A binder for this site faced a mixed chemical problem: it had to cover exposed aromatic and aliphatic side chains while also accommodating the charged groups scattered among them, which are costly to take out of water without a partner. The target was the bifunctional DNA-binding transcriptional repressor/NMN adenylyltransferase from Neisseriales, possibly a single domain of it, and the binder was a nanobody.

Target sequence: MRKIAIVGPESSGKTTLAQDLAQRLACPWVAEYVREYFAARADASYDLQDIIEIARGQLAAEHAAPASTDLVCDTNGLVCKIWAEVRFGVCPPELATLWPAANYALHVLVRPDIPWEPDPLRENPTDRDWLFGLYATALDAAGVPWISVGGSRSERVDAVLAALQH

Starting nanobody: EVQLVESGGGLVQPGGSLRLSCAASGSIFNIDIMAWYRQAPGKGRELVAGILHSGRTYYADSVKGRFTISRDNAKNTLYLQMNSLRPEDTAVYYCAFLIRRAGTFDYDRYWGQGTLVTVSS

Co-folded model of the target and the binder:
């Protein structure tokens, strides 16, 4: 019914949040396909085509999930878009279609593991962290619902649940 | 075992120039994001400038037109040319490197120890 995407630069917090949220919503969750993709390969080198294939596999895993429940996605095509832009400076049209941003009820952007304090004088998300800013800018440009989360595991889950009430 | 080492800080008069460098000791390859942050006494850390592996750059509004970031990917070295320095540029400057962990979407973040820049008459 609703797809909720967990995205962001955070190294380990996305998967924990996805699992916690799926448990609270009593719904399935989709793991990061990138890990399966590279586990089957002898070589960790990659190019743009690999990023496209990873995005395709990630979206296919979402489509394989039950259509009658909510779904928590541990990442989606946005992460692949940012990856391609950071590394190669481009997002090919095929890759862009693998992030159907409007199909997600909410994107949850996890804050980076650095000191994070509210500061009315620093309202630009890039002022604190550039990678986080790249995500926030892309979400704003897509015009889709999103929130950022931080703090403890329970605070993150509660923030997402509160956002889903509306 | 990887450490980032900044150099080039010091005392300079207003209107002066400094060039900061940041190099990795150890085996670091394919750095995705390199950035300079600064922290003035009693203030939070702020992003000053950044450069992606692709070459795309970012500058905070307070430094645009005065600072130039650059990198040498072959040497994994980051530079910050700081011109027309002002007293409000006084801070400890930190470099940060972000490297995507192979086989994941996760970035490992490495920080330098910082180099002090003082702009004072």
């Amino acid at each position: 019914m609703r797809k909720i995407a967990i995205v962001g630069p955070e190294s380990s917090g996305k998967t924990t949040l996805a699992q916690d949220l799926a448990q609270r919503l009593a719904c399935p969750w989709v793991a990061e396909y990138v890990r399966e993709y590279f586990a089957a390969r002898a070589d960790a080198s990659y190019d743009l085509q690999d990023i496209i294939e990873i995005a395709r596999g990630q979206l296919a895993a979402e489509h394989a999930a039950p259509a009658s429940t909510d779904l928590v996605c541990d990442t989606n095509g946005l992460v692949c878009k940012i990856w391609a832009e950071v590394r190669f400076g481009v997002c090919p049209p095929e890759l862009a279609t693998l992030w159907p941003a409007a199909n997600y009820a909410l994107h949850v952007l996890v804050r980076p593991d650095i000191p994070w304090e509210p500061d009315p004088l620093r309202e630009n998300p890039t002022d604190r962290d550039w990678l986080f800013g790249l995500y926030a800018t892309a979400l704003d440009a897509a015009g889709v619902p999103w929130i950022s989360v931080g703090g403890s595991r329970s605070e993150r889950v509660d923030a997402v649940l509160a956002a889903l009430q509306h | 075992e990887v450490q980032l080492v900044e150099s080039g800080g010091g005392l300079v008069q207003p209107g002066g120039s400094l060039r900061l460098s940041c190099a990795a000791s150890g085996s670091i390859f394919n750095i995705d994001i390199m950035a300079w942050y600064r922290q003035a006494p009693g203030k939070g850390r702020e992003l000053v400038a950044g450069i992606l592996h692709s070459g795309r750059t970012y500058y905070a509004d307070s430094v645009k037109g005065r600072f130039t970031i650059s990198r040498d990917n072959a040497k994994n070295t980051l530079y910050l040319q700081m011109n027309s320095l002002r007293p409000e540029d006084t801070a400890v400057y930190y470099c940060a490197f972000l490297i995507r962990r192979a086989g994941t979407f996760d970035y490992d973040r490495y920080w330098g120890q910082g180099t002090l820049v003082t702009v004072s008459s």

Every structure and binding outcome described here was computed rather than measured. Residues are numbered sequentially along each chain, without an antibody numbering scheme.

In the starting model, the binder's CDR1 and CDR2 loops gathered around target Val86 and Arg87, while CDR2 and framework Leu47 covered target Trp130. CDR3 placed Phe105 in a pocket that included target Glu32, Val34, Val79 and Trp83. Each design was made from, and compared with, the best one so far, called the baseline.

## Design 1: D32E

The CDR1 substitution D32E left predicted binding essentially unchanged. Binder Asp32 had rested against target Val86 and formed a salt bridge with Arg87. The longer glutamate kept that bridge, lay against Arg87 instead of Val86, and hydrogen-bonded to target Tyr46. Elsewhere, binder Asp106 lost its salt bridge to target Lys14. Gains and losses apparently balanced, and the starting nanobody remained the baseline.

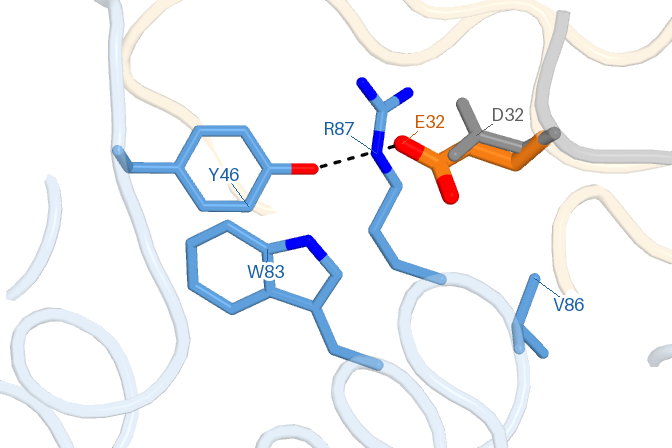
D32E, with the old side chain in gray, the new one in orange, and target Tyr46, Trp83, Val86 and Arg87 in blue. Dashes in these pictures mark polar contacts in a single prediction; the text follows the consensus of the predictions, so the two can differ.

## Design 2: D32S

With D32S, predicted binding was greatly reduced. The short, neutral serine found no lasting partner, so the salt bridge to target Arg87 disappeared, as did the hydrogen bonds from binder Asn30 and His53 to that residue. Since glutamate had been tolerated, a negative charge here probably helped organize the loops around the arginine. Asp32 was kept.

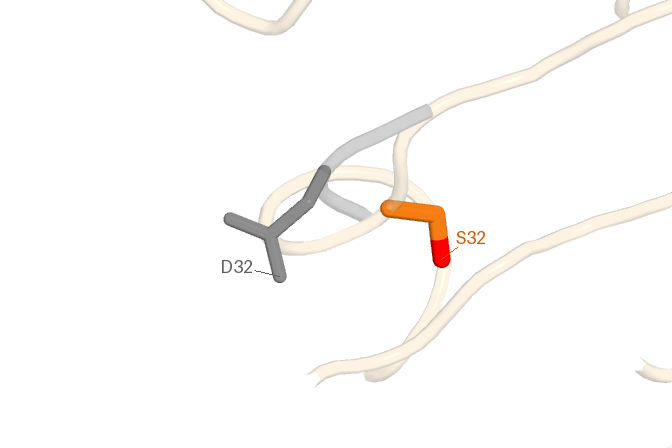
D32S, with the old binder laid onto the new pose and no target residue near enough to draw.

## Design 3: I31T, I51Y and T57K

Combining I31T in CDR1 with I51Y and T57K in CDR2 improved predicted binding. Binder position 31 had no stable target contact before or after, position 51 only grazed target Trp130 in either form, and Lys57 gave up threonine's marginal contact with that ring. Elsewhere, binder Ser54 gained packing against target Phe88, while binder Tyr37 lost its hydrogen bond to target Asp129. These contacts did not clearly explain the gain, and no single substitution could be credited. All three entered the new baseline.

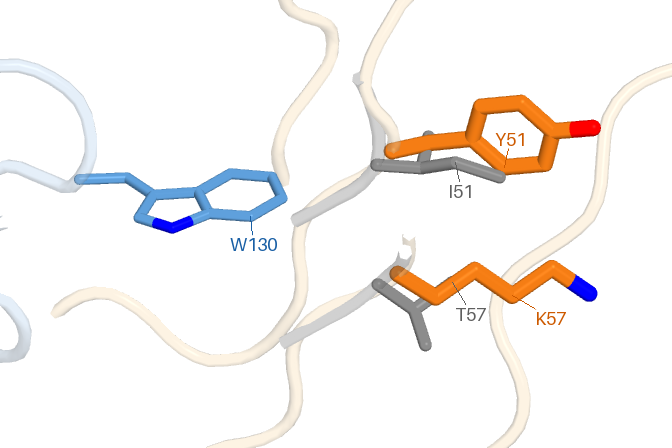
I51Y and T57K beside target Trp130.

## Design 4: G50Q, L52F and R100I

G50Q and L52F in CDR2, together with R100I in CDR3, sharply reduced predicted binding. In the baseline, binder Gly50 lay at the edge of target Trp130, Leu52 touched both that ring and target Val86, and Arg100 leaned on target Trp83. The variant could not be placed reliably and was dropped. Larger side chains may have crowded Trp130, although the loss of Arg100 could also have mattered.

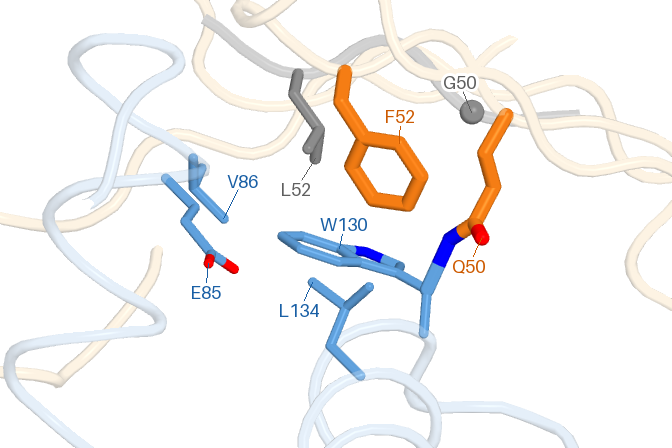
L52F and G50Q with target Glu85, Val86, Trp130 and Leu134.

## Design 5: F105H

Predicted binding improved with the CDR3 substitution F105H. Phenylalanine had contacted target Glu32, Val34, Ile54, Thr75, Val79, Cys80 and Trp83; histidine retained Glu32, Val34, Val79 and Trp83. Binder Glu46, in the framework, also came to rest against target Arg122.

A smaller, polar ring may have suited a pocket bordered by an acidic side chain, although no hydrogen bond or salt bridge to target Glu32 was seen. Touching more of the pocket was evidently no guarantee of a better prediction. His105 was carried forward in the new baseline.

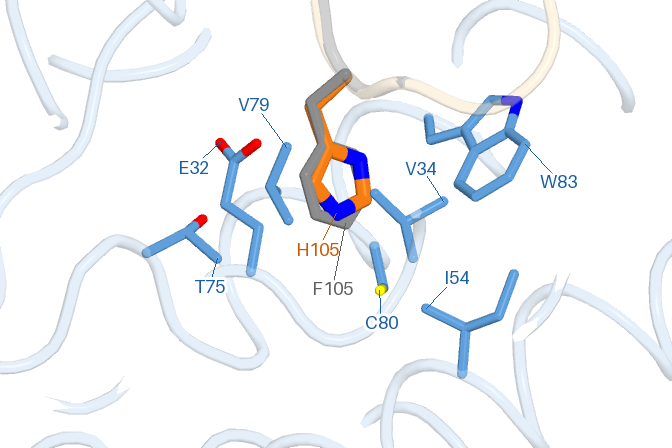
F105H among target Glu32, Val34, Ile54, Thr75, Val79, Cys80 and Trp83.

## Design 6: N30D

N30D, in CDR1, made no appreciable difference to predicted binding. The backbone hydrogen bond to target Arg87 persisted, and the side-chain hydrogen bond became a salt bridge. Because binder Asp32 already paired with that arginine, another carboxylate may have gained little beyond its cost in lost hydration. The baseline kept Asn30.

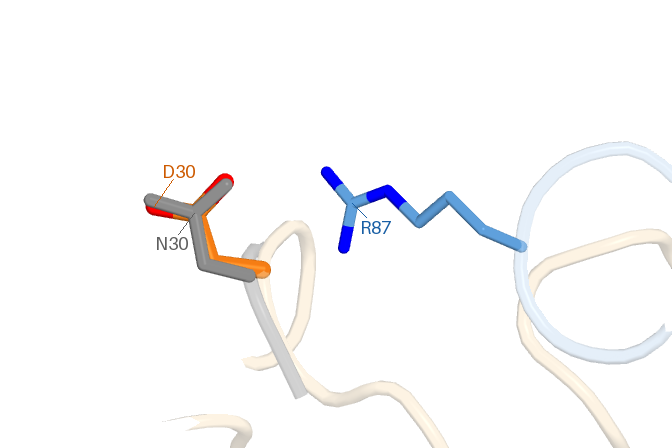
N30D next to target Arg87.

## Design 7: G50D

The CDR2 substitution G50D reduced predicted binding severely. Aspartate pressed against target Trp130, which glycine had only brushed. The framework contacts also rearranged: binder Tyr37 traded its hydrogen bond with the Trp130 backbone for one with target Asp129, and binder Glu46 and Leu47 lost packing on target Arg122 and Thr126, respectively. Adding bulk and charge beside the indole ring probably disturbed the fit, and Gly50 stayed.

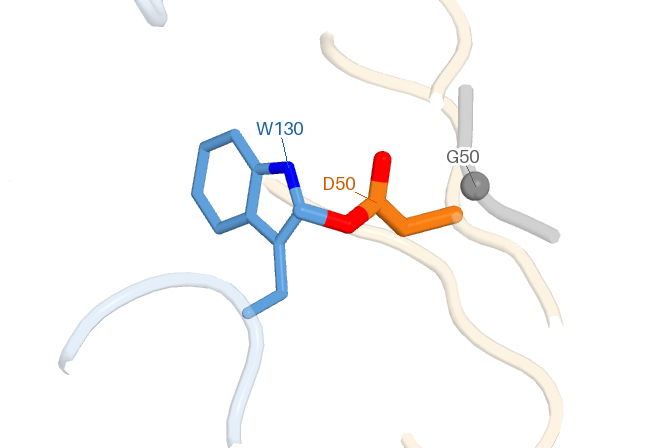
G50D alongside target Trp130.

## Design 8: S54G

Predicted binding was much reduced by S54G in CDR2. Binder Ser54 had made a backbone-to-backbone hydrogen bond with target Val86 and nestled against Phe88. Glycine held neither contact, the pose shifted, and binder Glu46 lost its salt bridge to target Arg122. Glycine has the backbone atoms needed for the same hydrogen bond, so serine's side chain may have served to hold the loop in position. The substitution was discarded.

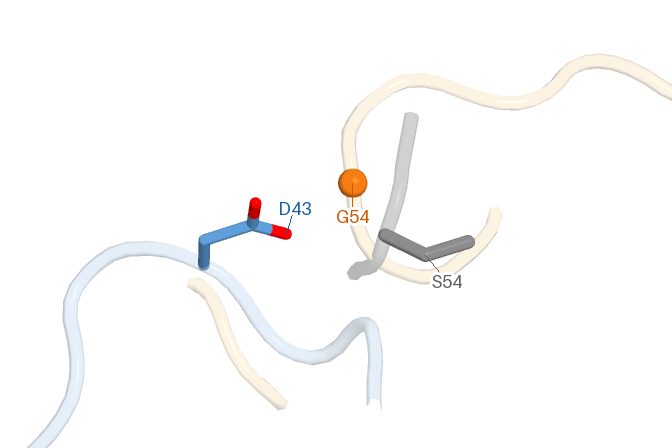
S54G near target Asp43, with the old binder laid onto the new pose.

## Design 9: A102L

A102L, in CDR3, reduced predicted binding. Alanine had scarcely reached target Ala44, whereas leucine packed against it, and binder Tyr37 gained contact with target Arg128. The added contacts did not account for the decline, though the larger nonpolar group may have remained partly exposed to water. Ala102 was retained.

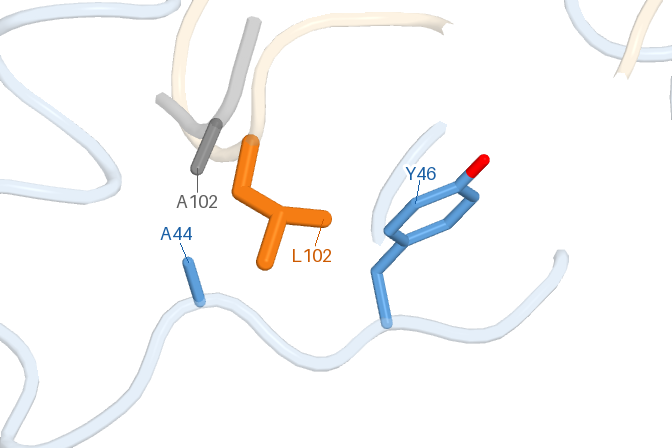
A102L with target Ala44 and Tyr46.

## Design 10: Y58E

A large reduction in predicted binding followed Y58E in CDR2. Binder Tyr58 had covered target Thr126 and Trp130, and with glutamate there was no dependable model of the complex. A carboxylate was probably a poor replacement for a broad ring on this surface, particularly with target Asp127 nearby. The baseline stood.

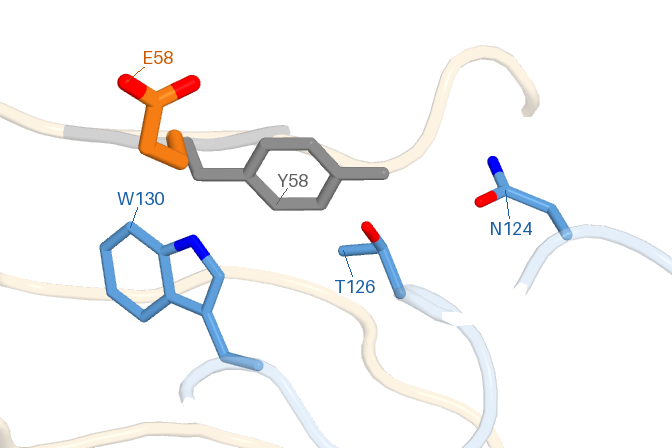
Y58E with target Asn124, Thr126 and Trp130, the variant laid onto the earlier design's pose.

## Design 11: Y51K

After Y51K in CDR2, predicted binding was about the same. Lysine, like tyrosine, only skimmed target Trp130. Binder Arg45 and Trp111 gained packing on target Trp116, while binder Glu46 and Tyr58 lost packing on target Arg122 and Thr126, respectively. Tolerance of such different chemistry suggested that the interface did not depend on a ring at position 51. With nothing gained, Tyr51 remained.

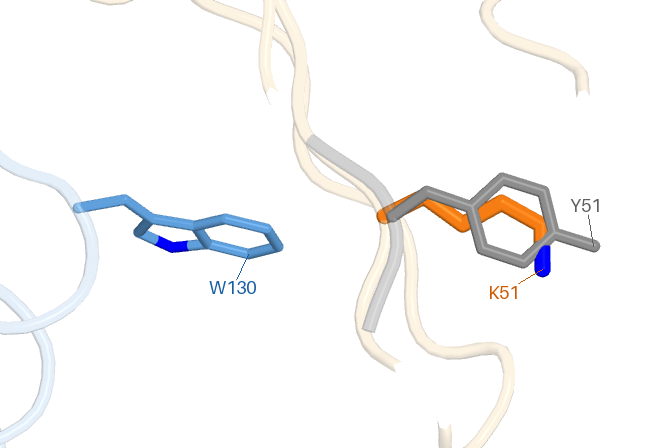
Y51K beside target Trp130.

## Design 12: G50D, S54N and K57D

The CDR2 substitutions G50D, S54N and K57D together greatly reduced predicted binding. Binder Gly50 and Lys57 had been on the fringe of target Trp130 in the current baseline, and Ser54 had engaged target Val86 and Phe88. No trustworthy pose emerged, and the set was rejected. G50D had been very damaging alone and might have sufficed, so the effects of the other two stayed unresolved.

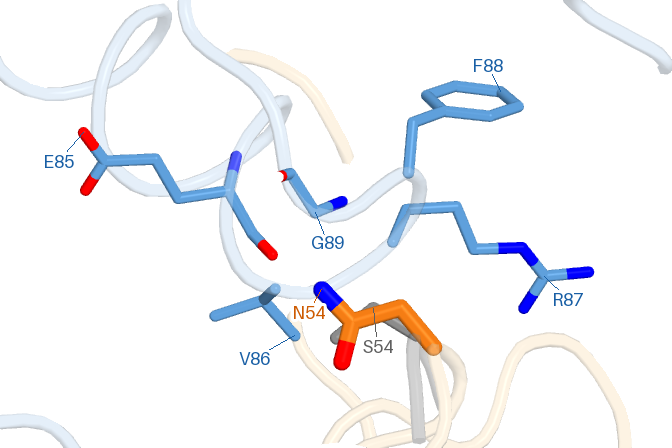
S54N with target Glu85 through Gly89, the variant laid onto the earlier design's pose.

## Design 13: Y107H

Predicted binding was reduced with Y107H in CDR3. Both rings lay against target Leu131, but CDR1 rearranged. Binder Asn30 lost its hydrogen bonds to target Arg87, which bonded instead to the backbone of binder Phe29 and Thr31, and binder Asp32 replaced Ile33 against target Val86. The smaller, more polar ring may have covered the leucine less well or given less support to the neighboring loop. Tyr107 was kept.

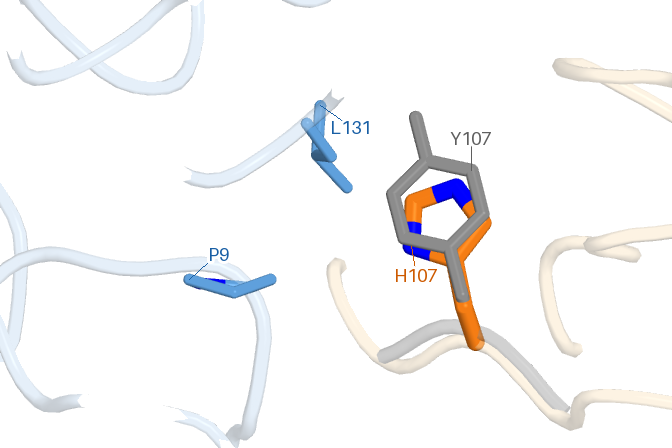
Y107H with target Pro9 and Leu131.

## Design 14: I33M, S54L and Y58M

I33M in CDR1, with S54L and Y58M in CDR2, strongly reduced predicted binding. The original residues had collectively covered target Val86, Phe88, Thr126, Trp130 and Leu131. The variant adopted a different pose, with binder Met33 on target Arg35, Leu54 on target Thr15, and Met58 on target Glu36 and Ala40. Nonpolar character alone thus seemed insufficient to preserve the fit. No one substitution could be blamed, and none was adopted.

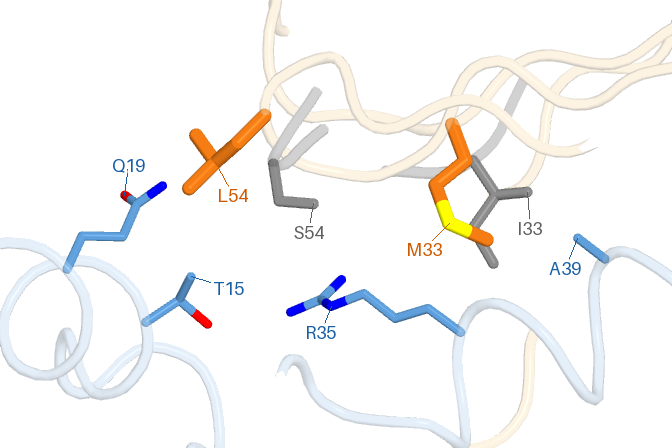
S54L and I33M with target Thr15, Gln19, Arg35 and Ala39, the old binder laid onto the new pose.

## Design 15: I33E, Y51W and H53L

When I33E in CDR1 accompanied Y51W and H53L in CDR2, predicted binding was heavily reduced. Binder Ile33 had sat against target Val86, Trp130 and Leu131, His53 had hydrogen-bonded to target Arg87, and Tyr51 had been peripheral. The variant's placement was too uncertain to assign contacts. A charge on the nonpolar patch and a lost hydrogen bond were plausible causes, inseparable here from the added bulk of tryptophan. The baseline was retained.

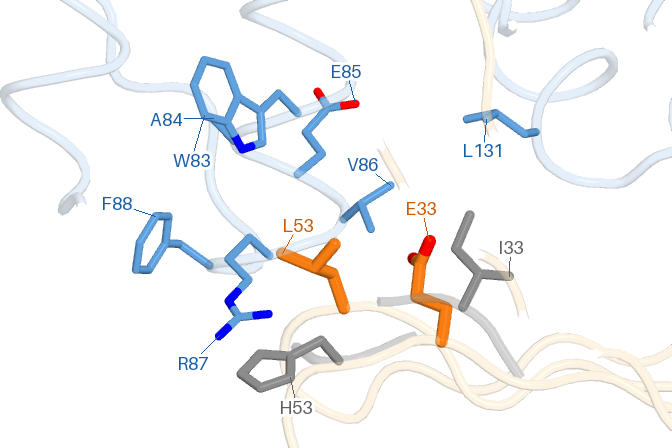
H53L and I33E with target Trp83 through Phe88 and Leu131, the variant laid onto the earlier design's pose.

## Design 16: S54Y, H105I and R109F

S54Y in CDR2, plus H105I and R109F in CDR3, reduced predicted binding by a wide margin. Binder Ser54 had fitted against target Val86 and Phe88, His105 had occupied the pocket, and Arg109 had formed salt bridges with target Glu10 and Asp129. The complex could no longer be modelled with confidence. Crowding at position 54, loss of the pocket ring or removal of the positive charge could each have contributed, and all three substitutions were set aside.

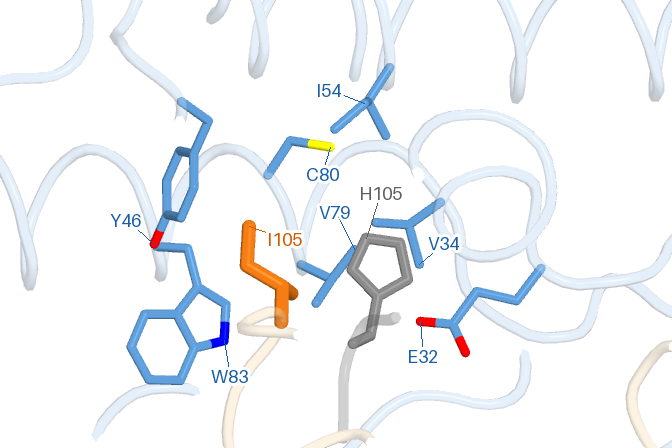
H105I among target Glu32, Val34, Tyr46, Ile54, Val79, Cys80 and Trp83.

## Design 17: Y51L, L52G and T104G

Predicted binding was drastically reduced by Y51L and L52G in CDR2 combined with T104G in CDR3. Binder Tyr51 had hardly met the target, but Leu52 had spanned target Val86 and Trp130, and Thr104 had rested on target Arg35. No convincing pose was found, and the baseline stayed. The glycines probably removed packing and loosened both loops, although no substitution was tested separately.

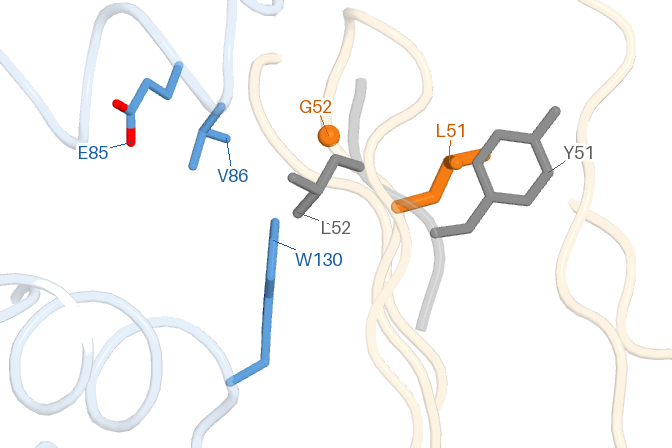
L52G and Y51L with target Glu85, Val86 and Trp130.

## Design 18: D32Y

D32Y, in CDR1, greatly reduced predicted binding and was not kept. Tyrosine could not replace the salt bridge from binder Asp32 to target Arg87, and the variant had no reliable placement. Small and large neutral residues had now both fared badly where glutamate was tolerated, pointing to charge as the likely requirement.

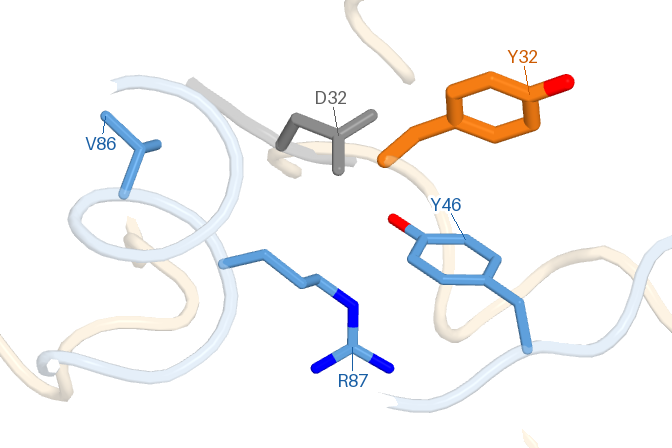
D32Y with target Tyr46, Val86 and Arg87.

## The resulting nanobody

The best overall was design 5, carrying I31T, I51Y, T57K and F105H. Its predicted binding was greatly improved over the start, and its interface was modelled with confidence.

Final sequence: EVQLVESGGGLVQPGGSLRLSCAASGSIFNTDIMAWYRQAPGKGRELVAGYLHSGRKYYADSVKGRFTISRDNAKNTLYLQMNSLRPEDTAVYYCAFLIRRAGTHDYDRYWGQGTLVTVSS

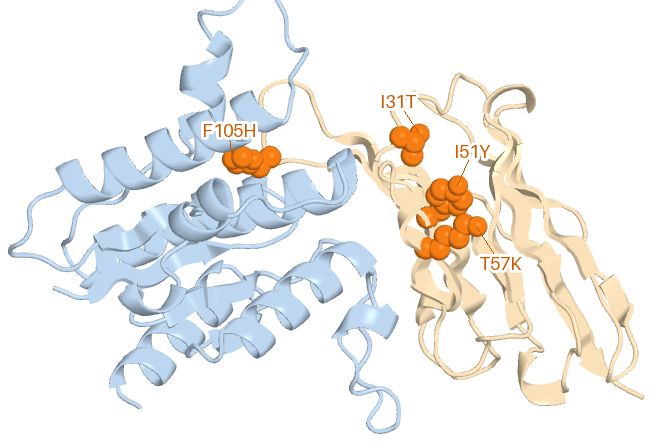
The whole final complex, with the target in pale blue, the binder in pale orange and side chains that differ from the start as orange spheres.

## What this target wants from a binder

Around target Arg87, the predictions favored an acidic residue at binder position 32, supported by hydrogen bonds from Asn30 and His53; aspartate served about as well at position 30. Across target Val86, Trp130 and Leu131, they favored close nonpolar and aromatic cover, supplied by binder Ile33, Leu47, Leu52, Tyr58, Leu98 and Tyr107. Glycine was preferred to aspartate at binder position 50, and serine to glycine at 54, whereas position 51 tolerated either tyrosine or lysine.

In the pocket beside target Glu32, the predictions preferred histidine to phenylalanine at binder position 105. Salt bridges completed the modelled interface, although none of these was tested alone: binder Glu46 with target Arg122, Asp106 with target Arg35, and Arg109 with target Glu10 and Asp129.

The predictions disfavored neutralizing binder position 32, placing carboxylates against target Trp130, replacing contacting loop residues with glycine, enlarging binder Ala102 to leucine, and exchanging binder Tyr107 for histidine. They tended to reward side chains matched in size and polarity to their surroundings, rather than extra contact for its own sake.